Designing an antibody Fv against Rpo11

The target was DNA-directed RNA polymerase subunit Rpo11 from Pyrobaculum aerophilum: MSPVLRLEILKLDDKYLELKAKGETYTLFSPLVEYLSNDPDVEYVQFDVDHPLQENAYFKLKVKRGNPLEAIQRAVNAILSDLEELERGFFS

The starting Fv comprised heavy chain (HC) and light chain (LC) variable domains: VH: QVQLVQSGAEVKKPGASVKVSCKAFGYDSDFYLIHWVRQAPGQGLEWVGWIFWDTDYINYAQKFQGRVTMTRDTSISTAYMELSRLRSDDTAVYYCARSDFFGFAPDIWGQGTMVTVSS VL: DIQMTQSPSSVSASVGDRVTIACRASESVGYMVNWYQQRPGKAPQLLIYAGRRLQSGVPSRFSGSGSGTDFTLTINSLQPEDFATYYCQQLPDSRATFGGGTKLEIK

Predicted starting complex, target first:
């Protein structure tokens, strides 16, 4: 229940989302970037930290079709699918 | 704790418009979506669209594109859905519902607003 | 558009029974299927999200399973408060869709 990640929207429009993130950033955004970079409806996705030891990170997403939130929904679904398969592998 | 309270029932004639409100109480974040979902009498649930609370960014179901307008007023914690050029088959209960940004599943629902379109 | 076909449209059961409700998507939706309960005259309530994850406050007798196109909601040891209508829903893309509903009636 404890939030390890704080998010601030810097920009959101029909095709673009930019987030500033603080906290446990690599755990969420590394898999998001991986899945989004393979999404045919994504133009580009980028995740940068100011410095490896800094808490601030920036997530940028531009889509070709649909909107940025739909692309994130697909990526989250893919992540959850992989976690489900991992859980079955460990506990079966 | 978090609650959505909707405006009262409406009776409208074909061709008119209706604007339903959804007031939020007990919010602890601006990082969520407000969905609108309707249900005709004796029928199932139909998604109308959503509005992102923080920046008023919008996504409408294609069926309603051109007839629906979703807005929000952050100063009074209220979201609105306006449906124009009403027809009798727009008669339904209209719900607002909240979802978290990453969760996307509507988890808190308003009580519903009955809109009756009759001549 | 992704279409969600829900079956059965109604089922009669007794308190204590095990009930299974099915939902089929017209194309793969991964795990992005939610399940809702709607009691008469009330708004829907989220039970299961992302295929099998139980919403906070929902009794453990509810469970979800499936992936891809075929999903199920299972209610173990049916209670009197479980007599309601149940909906599946996918929430991808700009055209989220609900199943037609399954009415669960007391036998």

The site spanned strand and loop residues between R6 and L19 and helical residues including L28, L32 and a stretch from L69 to E87. Numbering is sequential along each chain; binder residues carry HC or LC, and unprefixed residues are the target's. All structures and outcomes came from computed predictions, not measurements.

1. The first mutant combined HC Y57→K with LC M32→N, LC R52→K and LC A96→L. The starting design could not be placed reliably on the target, so the original contacts were unknown. Relative to the start, which served as the running best, these mutations made the predicted interaction weaker. The mutant also lacked a dependable pose, leaving the loss unexplained, and was discarded.

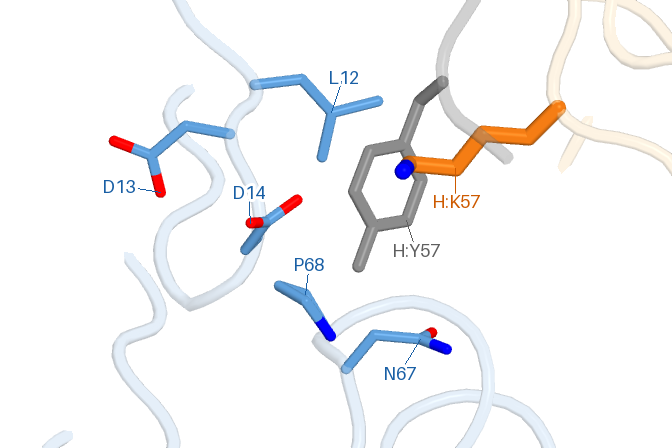
HC Y57→K is shown with the old side chain gray, the new one orange, and target L12, D13, D14, N67 and P68 blue. Each close-up shows one of several predicted models, with close polar atoms joined by dashes; a bond that most other predictions lack is treated as absent in the text.

2. LC D93→S and LC S94→A removed a charge from CDR-L3, at positions whose contacts were likewise unknown. They seemed to leave predicted affinity about where it was. The binder's placement remained uncertain, and the starting design was retained.

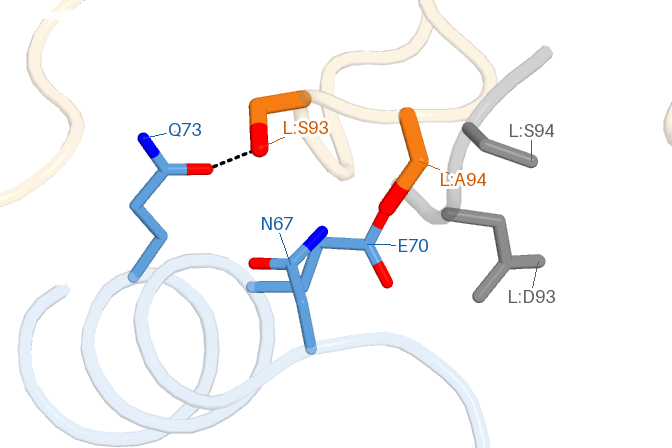
LC D93→S and LC S94→A are shown with target N67, E70 and Q73, the old binder overlaid on the new pose.

3. HC F31→L and HC W53→P replaced aromatic residues in CDR-H1 and CDR-H2, neither with known partners. Relative to the running best, predicted binding improved, and both were kept. A credible pose emerged, in which HC L31 lay against strand residues L7 and I9 while HC P53 made no consistent contact. Leucine may have suited that aliphatic patch, or proline may have reshaped its loop; their effects could not be separated.

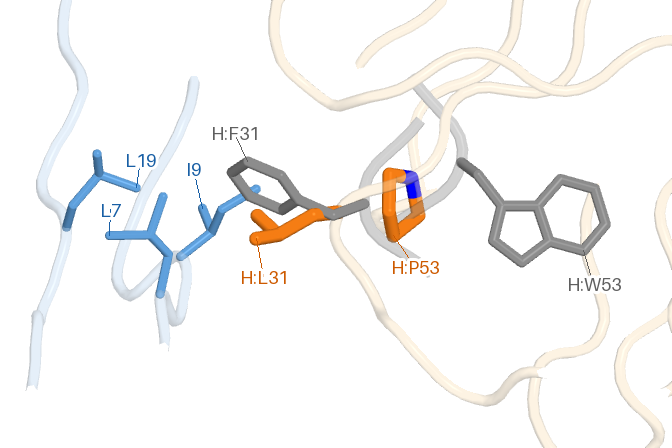
HC F31→L and HC W53→P are shown with target L7, I9 and L19.

4. This mutant carried HC F52→M, HC Y57→L, HC F102→T and LC R52→N. HC F52 had touched I9 and L12, while HC Y57 had contacted L12, D13 and L69 and hydrogen-bonded to N67. HC F102 had met I72 and made a backbone hydrogen bond with Q73, and LC R52 had formed salt bridges with E84 and E87. Prediction placed the mutant below the running best, and it was dropped. Its pose became uncertain, plausibly because aromatic packing and charge pairing were removed together.

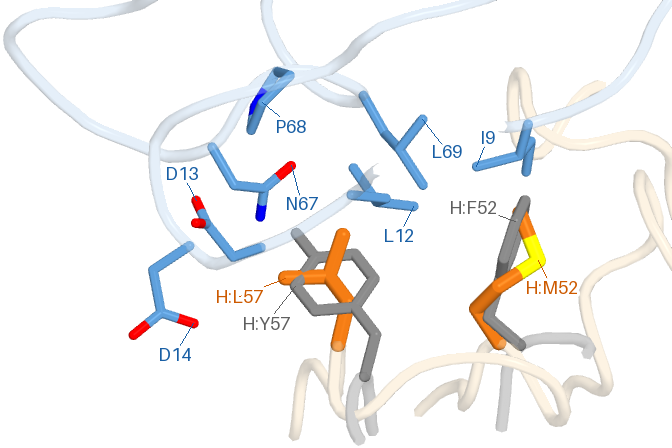
HC Y57→L and HC F52→M are shown with target I9, L12, D13, N67 and L69.

5. HC G103→L and LC P92→Y enlarged residues that had only grazed Q73 and, for the proline, E70. They made the modelled interaction neither stronger nor weaker and were not adopted. HC L103 brushed V76 and L80, and LC Y92 brushed Q73, R74 and N77. Contacts elsewhere were both gained and lost, and the added bulk apparently found little to grip.

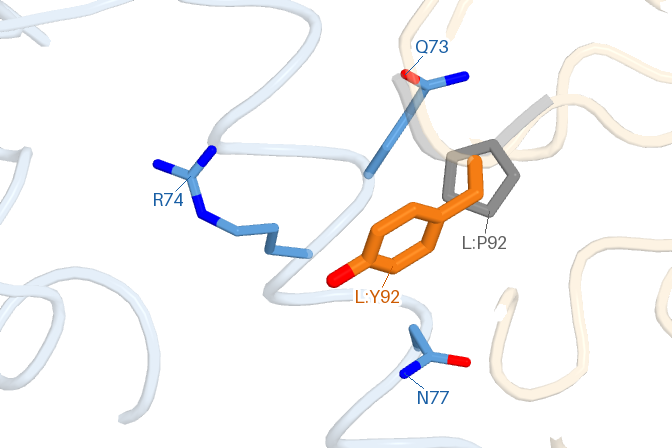
LC P92→Y is shown with target Q73, R74 and N77.

6. HC Y57→R, HC F101→I, LC R52→K and LC L91→D came next. HC Y57 had contacted L12, D13, N67 and L69, and HC F101 had sat against I9, L17, L69 and I72. LC R52 had paired with E84 and E87, while LC L91 had skimmed Q73. The set appeared to leave predicted affinity lower and was rejected. No reliable pose remained, so contacts could not identify the cause, although new charges near nonpolar surface may have been costly.

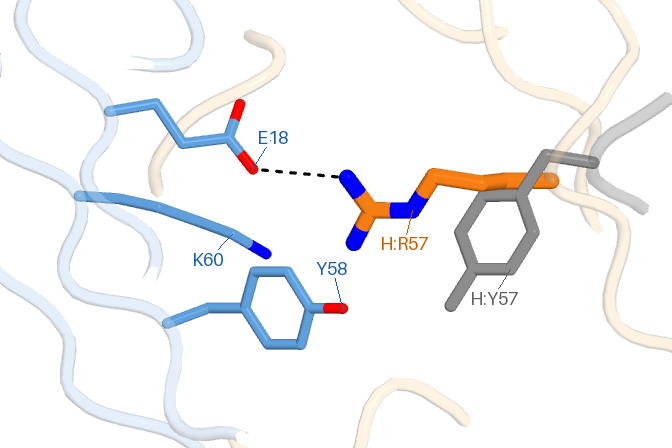
HC Y57→R is shown with target E18, Y58 and K60, the old binder overlaid on the new pose.

7. HC F52→I was combined with HC G103→L, LC D93→T and LC S94→T. HC F52 had rested on I9 and L12, HC G103 and LC D93 had made only glancing contacts around Q73, and LC S94 had hydrogen-bonded to E70. Predicted binding improved greatly, and this mutant became the running best. HC I52 still met I9, now joined by HC T55. HC L103 lightly touched V76 and L80, and both new LC threonines grazed E70. Removing a negative charge near E70 or refitting the contact with I9 may have helped, but these modest changes did not clearly explain so large a gain.

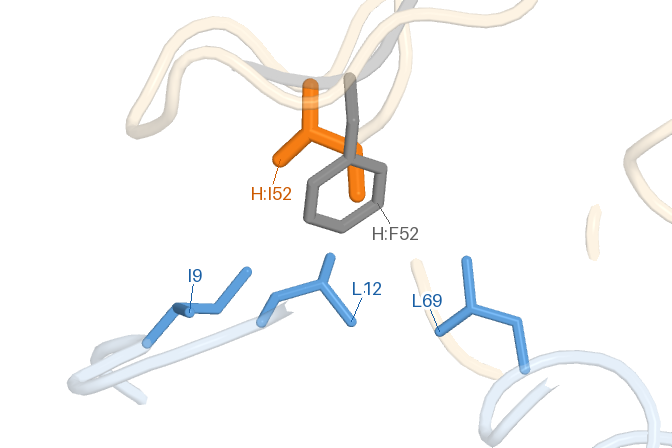
HC F52→I is shown with target I9, L12 and L69.

8. HC Y57→K was tested alone. The tyrosine had lain against L12, D13 and L69 and hydrogen-bonded to D14. The computed comparison put this mutant below the running best, so tyrosine stayed. Lysine kept L12 and formed a salt bridge with D14 but gave up D13 and L69, and HC I52 lost its hold on I9. A charge pair apparently could not replace the ring's broad packing surface.

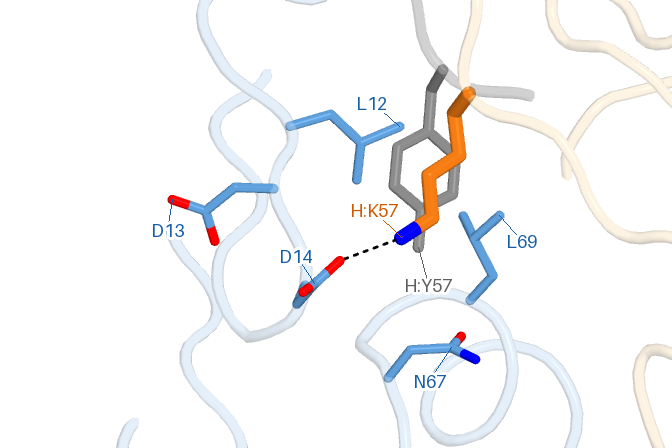
HC Y57→K is shown with target L12, D13, D14, N67 and L69.

9. This mutant joined HC I52→W, HC F102→W, LC R52→K and LC T94→H. HC I52 had touched I9, and HC F102 had nestled among L7, L28, L32, I72 and V76. LC R52 had paired with E84, and LC T94 had grazed N67 and E70. The mutations made the predicted interaction weaker and were discarded. HC W52 added L7, HC W102 added F29 and LC H94 hydrogen-bonded to D14, but LC K52 formed no salt bridge. The pose shifted, moving HC L31 off L7 and I9. The larger rings may have gained their contacts by displacing the rest of the interface.

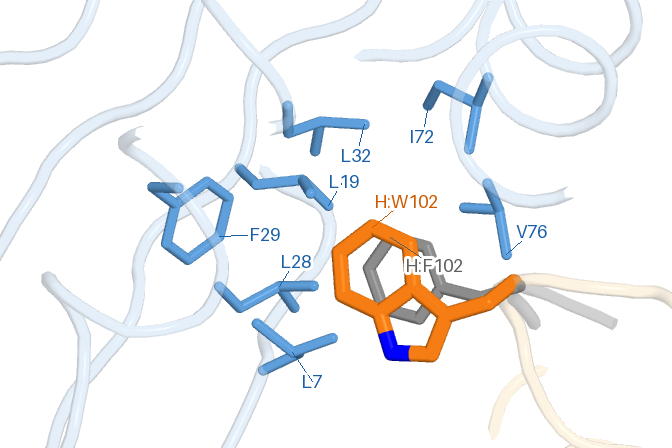
HC F102→W is shown with target L7, L28, F29, L32, I72 and V76.

10. HC D30→T replaced a CDR-H1 aspartate that had formed a salt bridge with R6. It seemed to leave expected affinity unchanged and was not kept. Threonine made no lasting contact, though HC S29 now leaned on R6. The bridge probably contributed little on balance, as is common where water competes for charged groups.

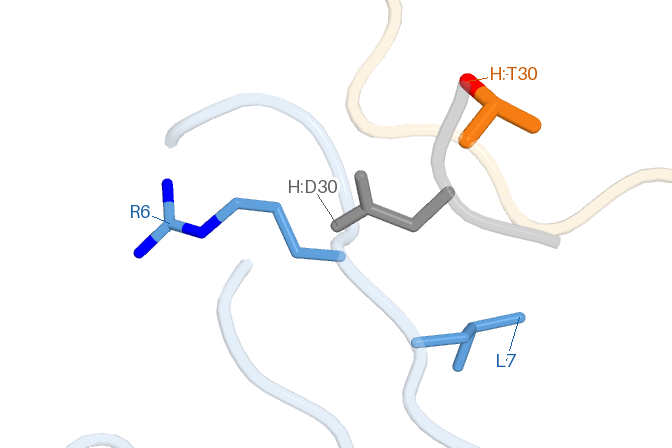
HC D30→T is shown with target R6 and L7.

11. LC L91→T altered a CDR-L3 residue that had made a backbone hydrogen bond with Q73. Relative to the running best, modelled binding improved, and the mutation was carried forward. That bond persisted, while LC Y31 gained packing against L80, LC M32 against V76 and LC T93 against Q73; HC F104 lost L69 and Q73. The benefit was probably indirect, with the smaller side chain letting the light chain settle against the helix.

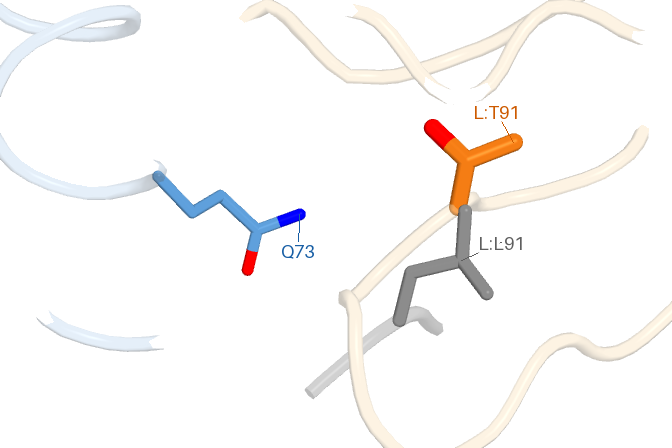
LC L91→T is shown with target Q73.

12. LC T93→F replaced a threonine that had touched L69 and Q73, with a backbone hydrogen bond to the latter. Prediction placed it level with the running best, which was retained. Phenylalanine added packing against E70 but lost the hydrogen bond, and HC W50 lost L69. The gains and losses apparently cancelled.

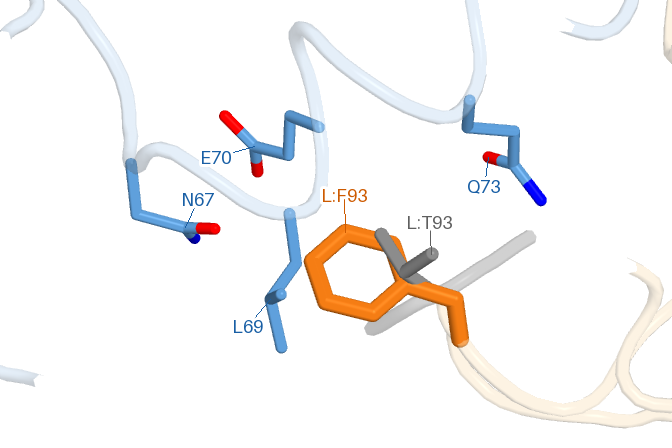
LC T93→F is shown with target N67, L69, E70 and Q73.

13. HC D54→S, HC T55→V and HC F101→I were made together. HC D54 had lacked a stable partner, HC T55 had touched I9, and HC F101 had contacted L17 and L69. They made the predicted interaction slightly stronger and were kept. HC S54 grazed I9, HC V55 reached both I9 and L12, and HC I101 met L19 and L69. HC Y57 regained its hydrogen bond to D14 but lost L69, and HC D30 came near the like-charged E8. Replacing threonine's hydroxyl with a methyl may have suited the nonpolar strand, though no mutation was tested separately.

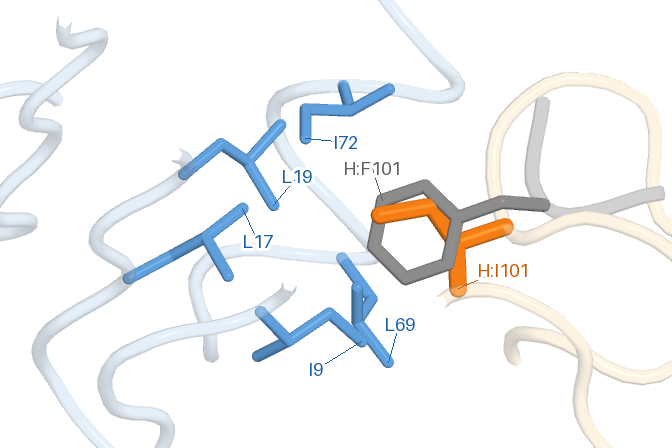
HC F101→I is shown with target I9, L17, L19, L69 and I72.

14. HC I101→L moved the branch point of a side chain that had rested on L19 and L69. It appeared to leave predicted affinity where it was, and isoleucine stayed. Leucine contacted I9 instead, suggesting that this hydrophobic patch could accommodate either shape.

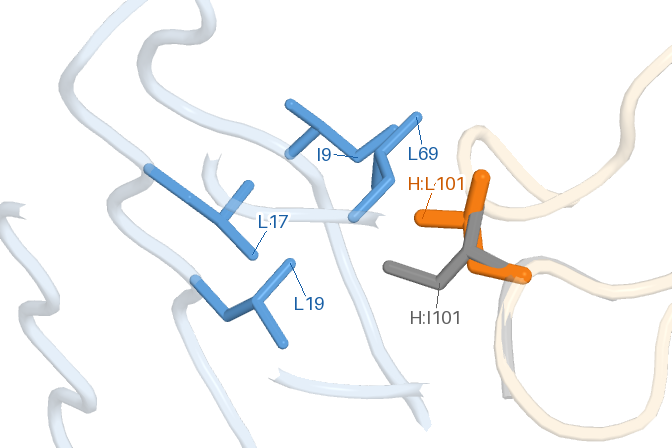
HC I101→L is shown with target I9, L17, L19 and L69.

The best design overall was mutant 13: VH: QVQLVQSGAEVKKPGASVKVSCKAFGYDSDLYLIHWVRQAPGQGLEWVGWIIPSVDYINYAQKFQGRVTMTRDTSISTAYMELSRLRSDDTAVYYCARSDIFLFAPDIWGQGTMVTVSS VL: DIQMTQSPSSVSASVGDRVTIACRASESVGYMVNWYQQRPGKAPQLLIYAGRRLQSGVPSRFSGSGSGTDFTLTINSLQPEDFATYYCQQTPTTRATFGGGTKLEIK

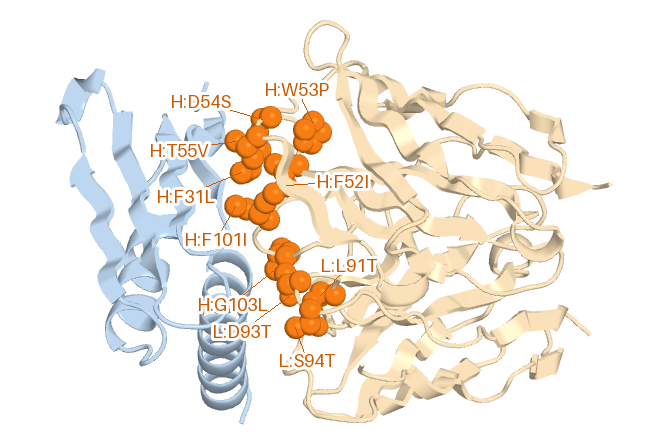
The whole final complex is shown with the target pale blue, the binder pale orange and side chains that differ from the start as orange spheres.

This design retained the mutations of mutants 3, 7, 11 and 13. It was predicted to bind far better than the start, with moderate confidence in the modelled interface.

The predictions favored a hydrophobic center with polar edges. Aliphatic HC L31, HC I52 and HC V55 covered the strand patch of L7, I9 and L12. Isoleucine or leucine served at HC 101, HC F102 reached L7, L32, I72 and V76, and aromatic HC W50 and HC F104 met L69. At one edge, HC Y57 combined ring packing with a hydrogen bond to D14. Along the helix, LC Y31, LC M32 and LC A50 covered V76 to E84, apparently helped by a small threonine at LC 91, while LC R52 paired with E84 and E87, and LC R53 with E87.

The predictions argued against trading HC Y57 for lysine. Every mutant that replaced LC R52 or HC F102 also fared worse, although those changes always came with others. Extra aromatic bulk in CDR-L3 brought no evident gain, and new contacts alone were no guarantee of stronger predicted binding.